Editing a minibinder against the Bacillus cereus deacetylase BC_1974

The target is the NodB homology domain of peptidoglycan-N-acetylglucosamine deacetylase BC_1974: KVAYLTFDDGPGKYTAELLNTLKQHDAKATFFLIGANVKEFPDLVKRENAEGHYVGMHSMTHNFAKLYKNGEYVNEMKEDQGLIANIIGKSPKLTRPPYGSMPGLNEGLRNKVVEGGFKVWDWTIDSLDWRYNKMPVDAAAAQIAQNVLTNATKPQEVILMHDIHPQSVAAVPAILKGLKEKGYEFE

The starting design is a 79-residue minibinder: QTLEELMVDAMVDAFEKLDKSTDEGNRFIYDLTAGGRRYRFVIDSERLTPKMAAVEMRLFDENGRLLMDKTDPYYFNNQ

Backbone model:
């Protein structure tokens, strides 16, 4: 069984701490990055790649109307890819759709994704980490870990988290431990 | 227009209204017709921070059967 820990919206304030935690547990993750944050934290993008994590794209704007009504999805992912490639020396192809692919990625946009050589990755488990901003961090981390662990049942799980929140990072040790106990490996 | 295109239009409309609102919660209801079938698309919001709302989006067929239920963070575009 394989679990993919994925972190959207970064890099940010808590990303270095997350990278330390992942290293301590010998775990790899996927980071889907917003272009503005790639520009602001290029050293963290470099570190994510150098420490063996996958670095993918999460658009330039994270704006629903621009991406899906105005059809800018592929253009924004290509711009973001270029920023990342300038830092890590390779052009990743995997994109995470802001707000998920439904309903915004219609057939026309999906055709453009394929023509542009990109891939789309949604998730199988939403940790709901973003909902717990008003709780003490330790209590929030426990609830986030419970959300992930109770829903992990399939041979492959793709877990949505957001490393822009401290509770998300705090939840990672319990998530790693619990998924290993369920027989998951991390890629 | 496809159902997905009508839902995108509804979400754009709801998010534009959310960007202008200071209410703690909102409900938007859209009656959609696609492929000769009727749907109801309900978008509920709950403001969690000055910059973010929880948004629950539910799609119902004409018999009231729930076809989609998802929750996302919406980050306001007004700053």
């Amino acid at each position: 069984k394989v679990a993919y820990l994925t972190f959207d919206d970064g890099p940010g304030k808590y990303t270095a701490e997350l990278l330390n935690t992942l290293k301590q547990h010998d775990a790899k993750a996927t980071f889907f990055l917003i272009g503005a944050n790639v520009k602001e934290f290029p050293d963290l993008v470099k570190r994510e790649n150098a420490e063996g994590h996958y670095v993918g794209m999460h658009s330039m704007t994270h704006n629903f109307a621009k991406l899906y009504k105005n059809g800018e999805y592929v253009n924004e992912m290509k711009e973001d890819q270029g920023l990342i490639a300038n830092i890590i020396g390779k052009s990743p192809k995997l994109t995470r759709p802001p707000y998920g692919s439904m309903p915004g990625l219609n057939e026309g946009l999906r055709n453009k994704v394929v023509e542009g050589g990109f891939k789309v990755w949604d998730w199988t488990i939403d940790s709901l980490d973003w909902r717990y901003n008003k709780m003490p961090v330790d209590a929030a981390a426990a609830q986030i870990a419970q959300n992930v662990l109770t829903n992990a049942t399939k041979p492959q799980e793709v877990i949505l988290m957001h490393d822009i929140h401290p509770q998300s990072v705090a939840a990672v040790p319990a998530i790693l431990k619990g998924l290993k106990e369920k027989g998951y490996e991390f890629e | 227009q496809t159902l997905e295109e009508l839902m995108v239009d509804a979400m754009v409309d709801a998010f534009e209204k959310l960007d202008k609102s200071t209410d703690e919660g909102n409900r938007f209801i859209y009656d959609l017709t696609a492929g000769g079938r009727r749907y109801r698309f309900v978008i509920d919001s709950e403001r969690l921070t000055p910059k973010m709302a929880a948004v629950e989006m539910r799609l119902f067929d004409e018999n009231g059967r729930l076809l989609m239920d998802k929750t996302d963070p919406y980050y306001f575009n007004n700053q």

The binder's first helix lies against a largely nonpolar patch formed by target Phe64, Met102 and Pro103, with Lys69 alongside. Its sheet meets target His62, Tyr99, Trp130 and Arg131, mostly through the fourth strand. All structures and outcomes here are computed predictions, with no experiment behind them.

Each variant is compared with the parent, meaning the best design so far, and its edits are kept only if it improves on that parent. Edited residues always belong to the binder.

1. With methionine in place of Glu4 and tryptophan in place of Pro73, the binder is predicted to bind less tightly. Met4, in the helix, keeps the contacts with target Met102 and Pro103. On the fourth strand, Pro73 touches only target Trp130, whereas Trp73 also reaches His162 and His165 and makes backbone hydrogen bonds to His62 and Tyr99. The binder shifts, perhaps to fit the large ring, and its Val8 leaves target Tyr68 and Lys69. Either edit could be responsible.

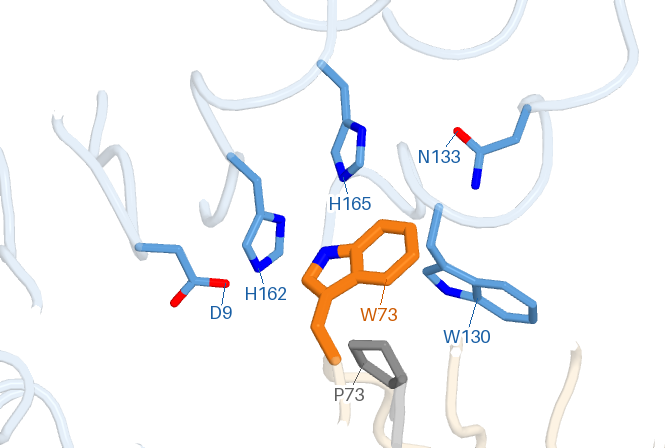
Tryptophan (orange, new) in place of Pro73 (gray, old), with target residues in blue, including Trp130, His162 and His165. Dashes in these pictures mark polar contacts in a single prediction; the text follows the consensus of the predictions, so the two can differ.

2. The binder with aspartate in place of Ala54 is expected to bind about as avidly as the parent. This third-strand position stays against target Trp130 and gains a salt bridge to target Arg131. Binder Glu46 loses its own bridge to that arginine, so the edit may just trade partners.

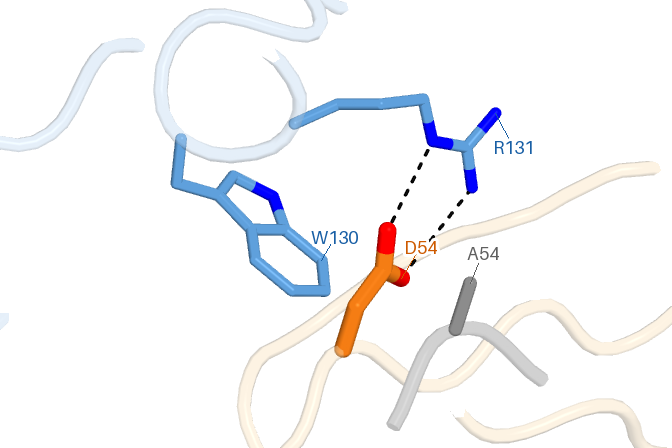
Aspartate in place of Ala54, with target Trp130 and Arg131.

3. Isoleucine in place of Glu4, together with glutamine in place of Asp9, is a predicted loss for binding. Ile4 still meets target Met102 and Pro103, but uncharged Gln9 gives up the salt bridge to target Lys69. The binder moves, and its helix loses contacts with target Ala65 and Tyr68 while gaining Tyr99. The effects of the two edits cannot be separated.

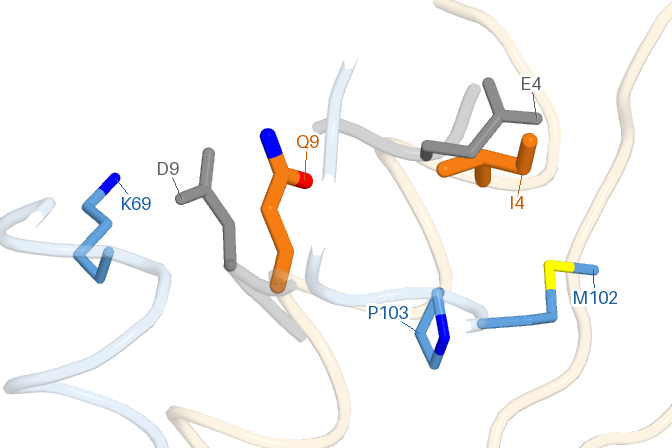
Isoleucine in place of Glu4 and glutamine in place of Asp9, with target Lys69, Met102 and Pro103.

4. With threonine in place of Lys70 and phenylalanine in place of Tyr74, the modelled binder appears to bind more tightly. Both sit on the fourth strand. Lys70 hydrogen-bonds to the backbone of target Tyr99 and Met102, whereas Thr70 rests against target Trp123. Phe74 only grazes target Tyr99, which Tyr74 leans on. The binder resettles, pairing its Glu46 with target Lys134 and its Glu56 with target Arg131. The new seating may explain the gain, and both edits enter the parent.

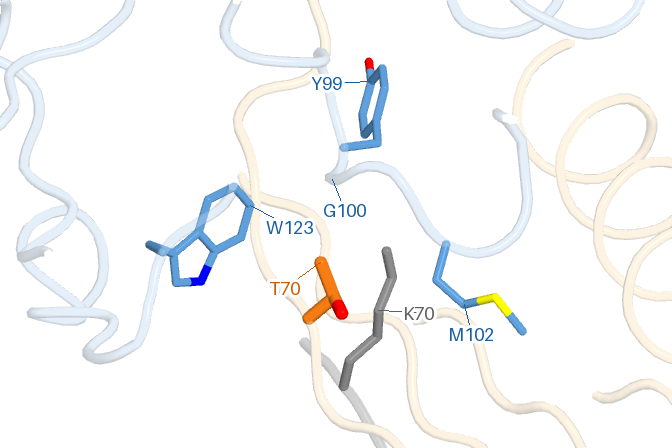
Threonine in place of Lys70, with target Tyr99, Gly100, Met102 and Trp123.

5. The binder with isoleucine in place of Met7 and serine in place of Pro73 is expected to bind about as avidly as the parent. Ile7 keeps the helix contact with target Pro103. Ser73 loses target His162 but adds a hydrogen bond to target Asp9 and a backbone bond to target His62. These may only offset the lost packing.

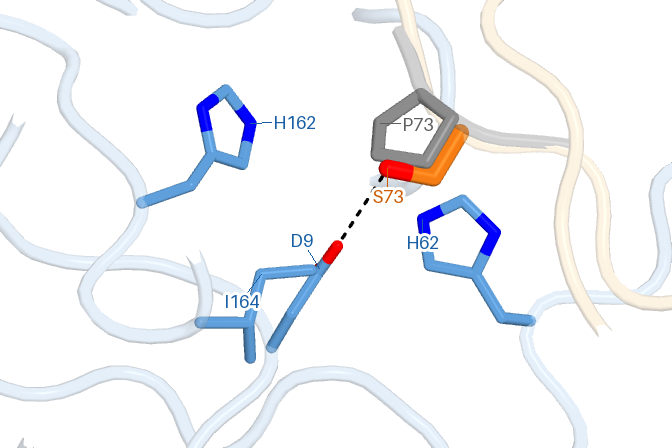
Serine in place of Pro73, with target Asp9, His62, His162 and Ile164.

6. Tyrosine in place of Asp9, with methionine in place of Phe15, is a computed loss for binding. Tyr9 drops the salt bridge to target Lys69 and finds no lasting partner. Met15 keeps target Tyr99 but loses Phe64. The helix thus sheds both a charge pair and an aromatic contact, and either could matter.

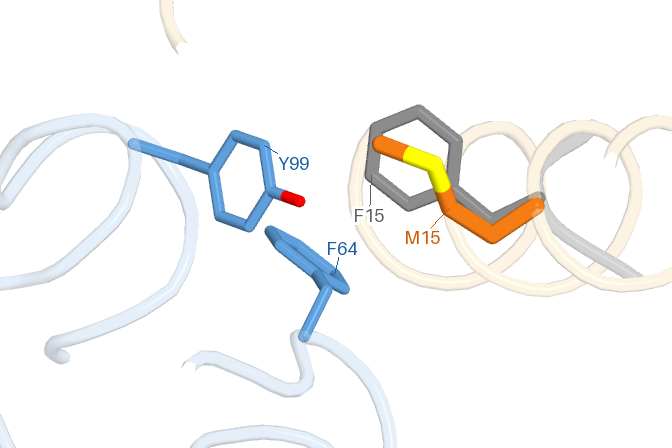
Methionine in place of Phe15, with target Phe64 and Tyr99.

7. With serine in place of Thr71, the binder is predicted to bind about as tightly. Either residue at this fourth-strand position hydrogen-bonds to target Asp126 and Trp130 and lies against the tryptophan. Serine retains the hydroxyl, so threonine's methyl group seems dispensable.

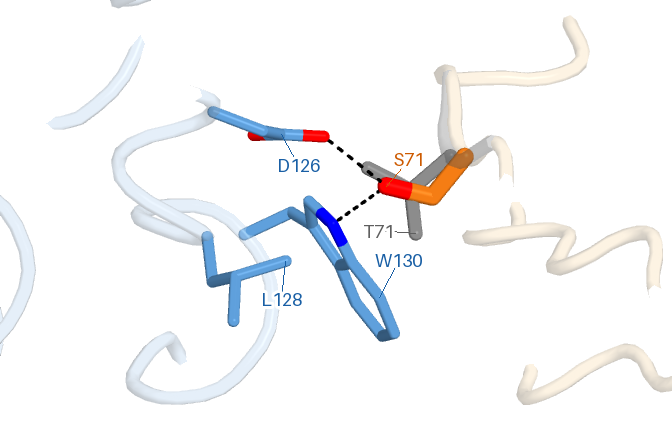
Serine in place of Thr71, with target Asp126, Leu128 and Trp130.

8. The binder with alanine in place of Asp23 and serine in place of Thr71 is expected to bind about as avidly as the parent. Loop position 23 has no stable target contact before or after. Ser71 keeps its bond to target Trp130 but this time lacks the one to Asp126, at no evident cost.

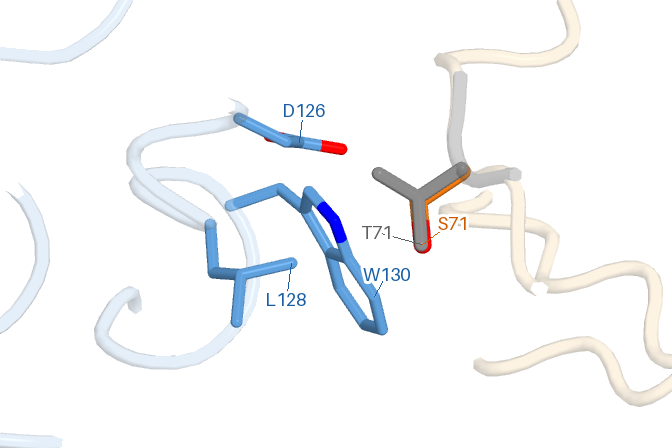
Serine in place of Thr71, beside target Asp126, Leu128 and Trp130.

9. Leucine in place of Phe15, with tyrosine in place of Phe74, is predicted to be binding-neutral. Leu15 holds target Phe64 and loses Tyr99, while either ring at 74 only brushes target Tyr99. Compared with variant 6, this hints that Phe64 is position 15's more useful partner. It also suggests that the hydroxyl at 74 matters little, though paired edits can mask each other.

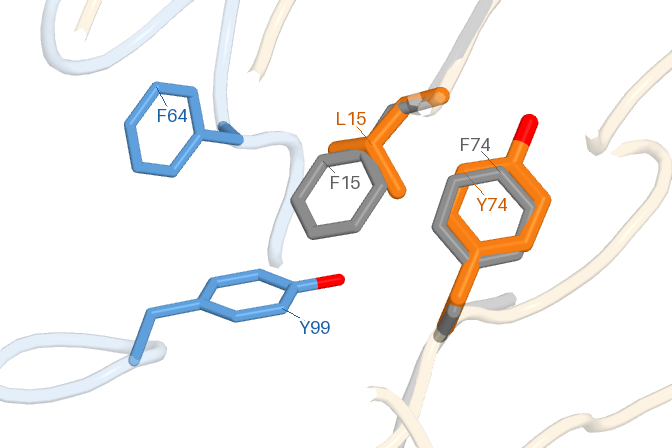
Leucine in place of Phe15 and tyrosine in place of Phe74, with target Phe64 and Tyr99.

10. With histidine in place of Gly25 and leucine in place of Phe41, the modelled binder appears to bind just as tightly. These positions, on the first and second strands, make no consistent target contact in either form, which fits the outcome.

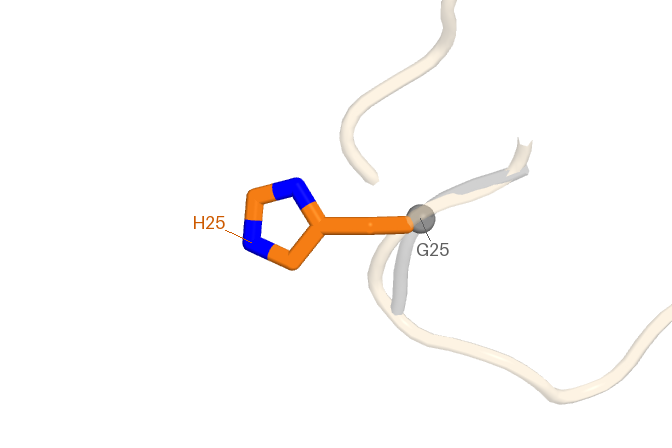
Histidine in place of Gly25, with no target residue near enough to show.

11. The binder with valine in place of Thr70 is expected to bind about as avidly as the parent. Valine, similar in shape but nonpolar, keeps target Trp123 and adds Tyr99, while binder Thr71 loses hold of target Trp130. Position 70 apparently does not need a hydroxyl.

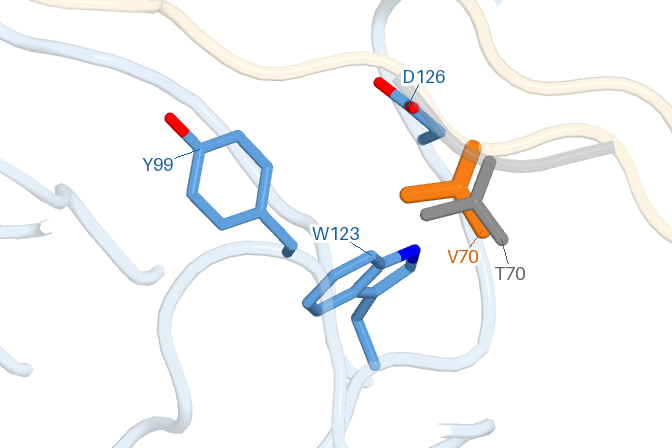
Valine in place of Thr70, with target Tyr99, Trp123 and Asp126.

12. Leucine in place of both Met11 and Asp72 is a predicted loss for binding. Leu11 preserves the helix contacts with target Phe64 and Pro103. On the fourth strand, Asp72 hydrogen-bonds to target His62 and the backbone of Tyr99. Leu72 touches target Tyr99 and Trp123, but its side chain cannot make those bonds, and the binder shifts. Their loss is a plausible cause, although the edit is not tested alone.

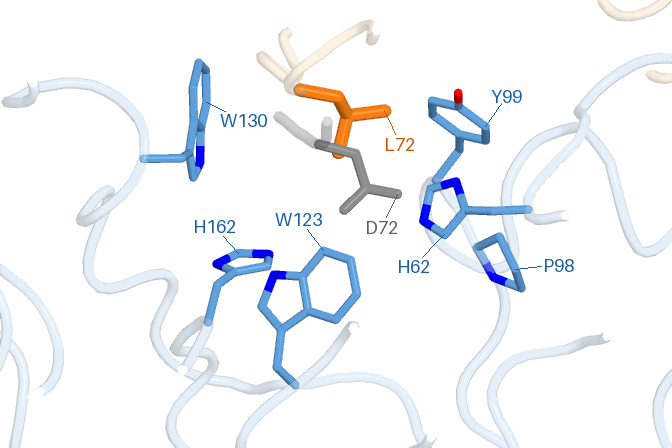
Leucine in place of Asp72, with target residues including His62, Tyr99 and Trp123.

13. With glutamate in place of Leu48 and histidine in place of Thr71, the binder is predicted to bind about as tightly. On the second strand, Glu48 adds a hydrogen bond to the existing contact with target Asn133. His71 lies against target Leu128 and Trp130 and bonds to Arg131 instead of Asp126 and Trp130. The exchanges seem to balance.

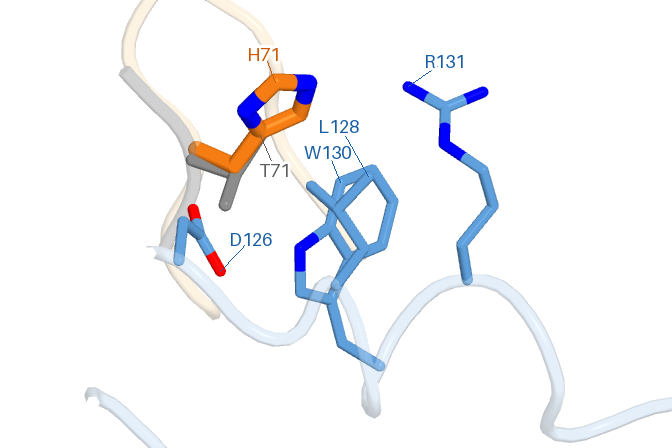
Histidine in place of Thr71, with target Asp126, Leu128, Trp130 and Arg131.

14. The binder with lysine in place of Gly25 and glutamate in place of Asn77 is expected to bind more avidly than the parent. Asn77, in a loop, only skims target Asn63, whereas Glu77 hydrogen-bonds to it and forms a salt bridge with target Lys66. Lys25, like glycine, has no regular target partner, but replacing glycine can stiffen a strand. Either edit may contribute, and both are carried forward.

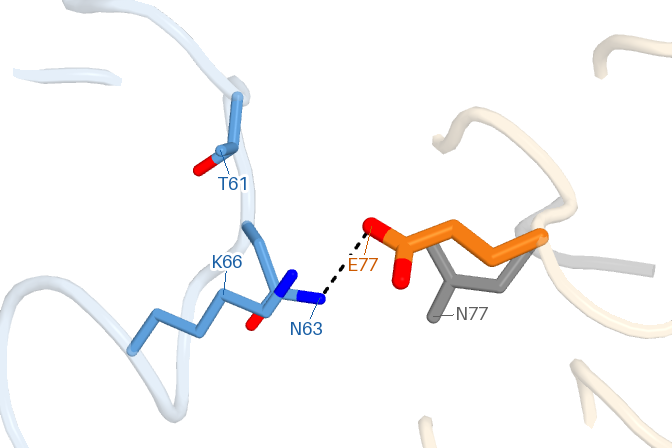
Glutamate in place of Asn77, with target Thr61, Asn63 and Lys66.

15. Threonine in place of Pro73 is a slight predicted gain for binding, and it joins the parent. Thr73 gives up target His162, keeps the backbone hydrogen bond to target Tyr99 and adds one to His62. Tryptophan and serine make these bonds too, in variants that do not improve, so the bonds alone do not explain the gain. Threonine's preference for strands may help.

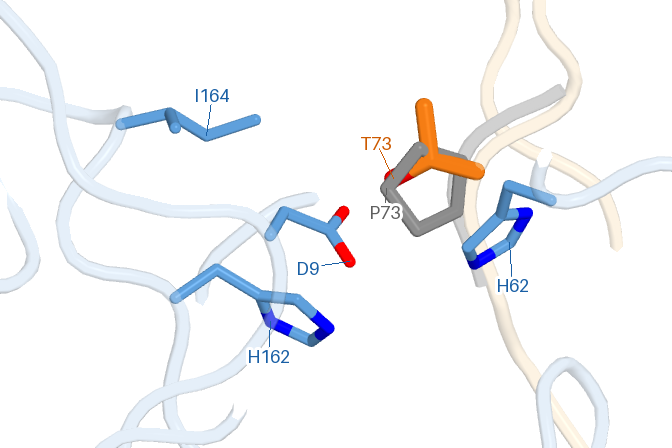
Threonine in place of Pro73, with target Asp9, His62, His162 and Ile164.

16. With alanine in place of Leu6 and asparagine in place of Glu77, the modelled binder appears to bind just as tightly. Helix position 6 has no lasting target contact either way. Asn77 loses the hydrogen bond to target Asn63, and the bridge to target Lys66 is already absent in this parent. This cautions against crediting Glu77 alone for variant 14.

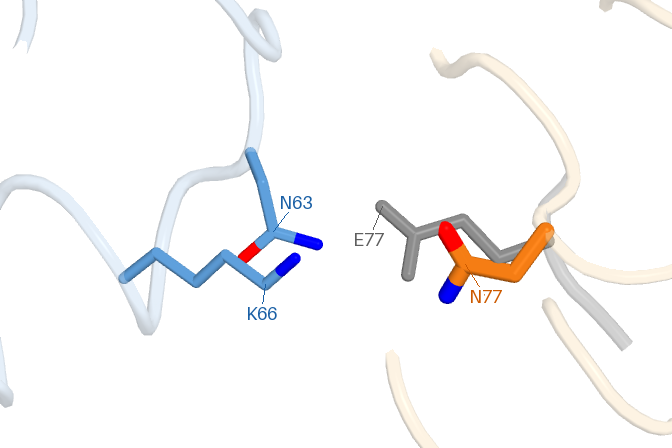
Asparagine in place of Glu77, with target Asn63 and Lys66.

17. The binder with leucine in place of Val55 is expected to bind less avidly than the parent. Both residues touch target Tyr99 from the third strand. Some contacts appear elsewhere, but binder Thr71 loses target Trp130 and binder Val12 loses target Lys69. Variant 11 tolerates the same Thr71 loss, so leucine's greater length or weaker strand preference may be the better explanation.

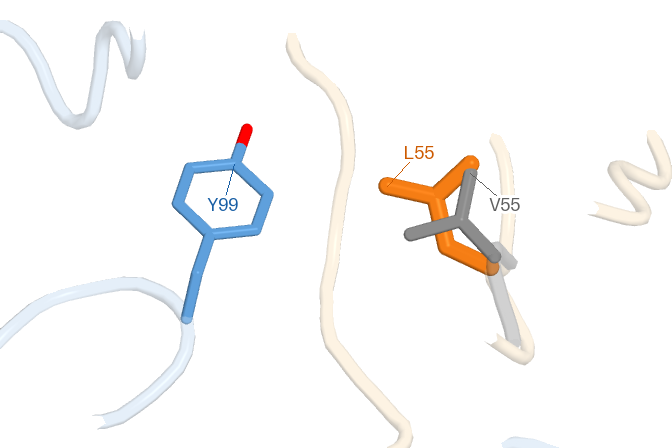
Leucine in place of Val55, with target Tyr99.

18. Tyrosine in place of Asp9, with aspartate in place of Arg47, is computed to be binding-neutral. The salt bridge to target Lys69 disappears, and on the second strand, position 47's backbone bond to target Lys134 fades to a glancing contact. The bridge therefore looks dispensable here, which casts more suspicion on the accompanying edits in variants 3 and 6.

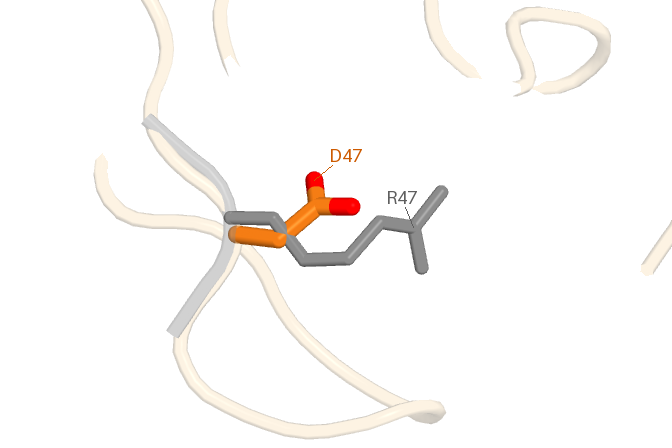
Aspartate in place of Arg47, with no target residue near enough to show.

19. With glutamine in place of Glu4, the binder is predicted to bind about as tightly. Gln4 stays against target Met102 and Pro103 and adds hydrogen bonds to the backbone of target Pro103 and Leu105. Binder Met7 and Val55 lose target Met102 and Tyr99, respectively, possibly cancelling any benefit.

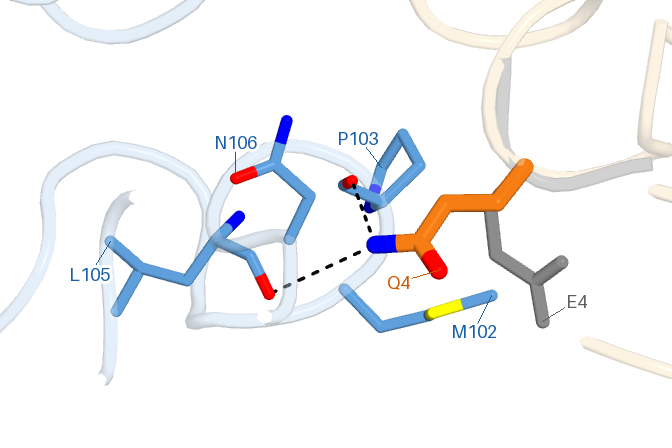
Glutamine in place of Glu4, with target Met102, Pro103, Leu105 and Asn106.

The best design overall is variant 15: QTLEELMVDAMVDAFEKLDKSTDEKNRFIYDLTAGGRRYRFVIDSERLTPKMAAVEMRLFDENGRLLMDTTDTFYFENQ

It carries Lys25, Thr70, Thr73, Phe74 and Glu77. It is predicted to bind far better than the starting design, and its interface is modelled with confidence.

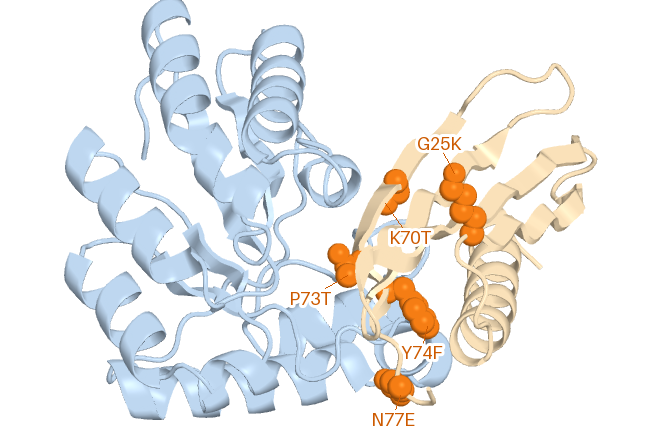
The final complex, with the target pale blue, the binder pale orange and side chains that differ from the start as orange spheres.

For this target, the predictions favor a nonpolar helix face, with binder Met7, Val8, Met11, Val12 and Phe15 covering target Phe64, Tyr99 and Pro103. Along the fourth strand they favor compact, mostly polar residues: threonine or valine at 70 against target Trp123, threonine or serine at 71 by target Asp126 and Trp130 (histidine also seems tolerated), and Asp72 and Thr73 bonding to target His62 and Tyr99. Binder Tyr75 adds a hydrogen bond to target Asp9. Nearby, binder Glu24 and Glu46 pair with target Lys134, and binder Glu56 with target Arg131, although an extra salt bridge or hydrogen bond does not reliably improve predicted binding.

The clearest edit to avoid is leucine in place of Val55. The predictions also lean against nonpolar residues at 4, methionine at 15, leucine at 72 and tryptophan at 73, with less certainty because each appears only alongside another edit.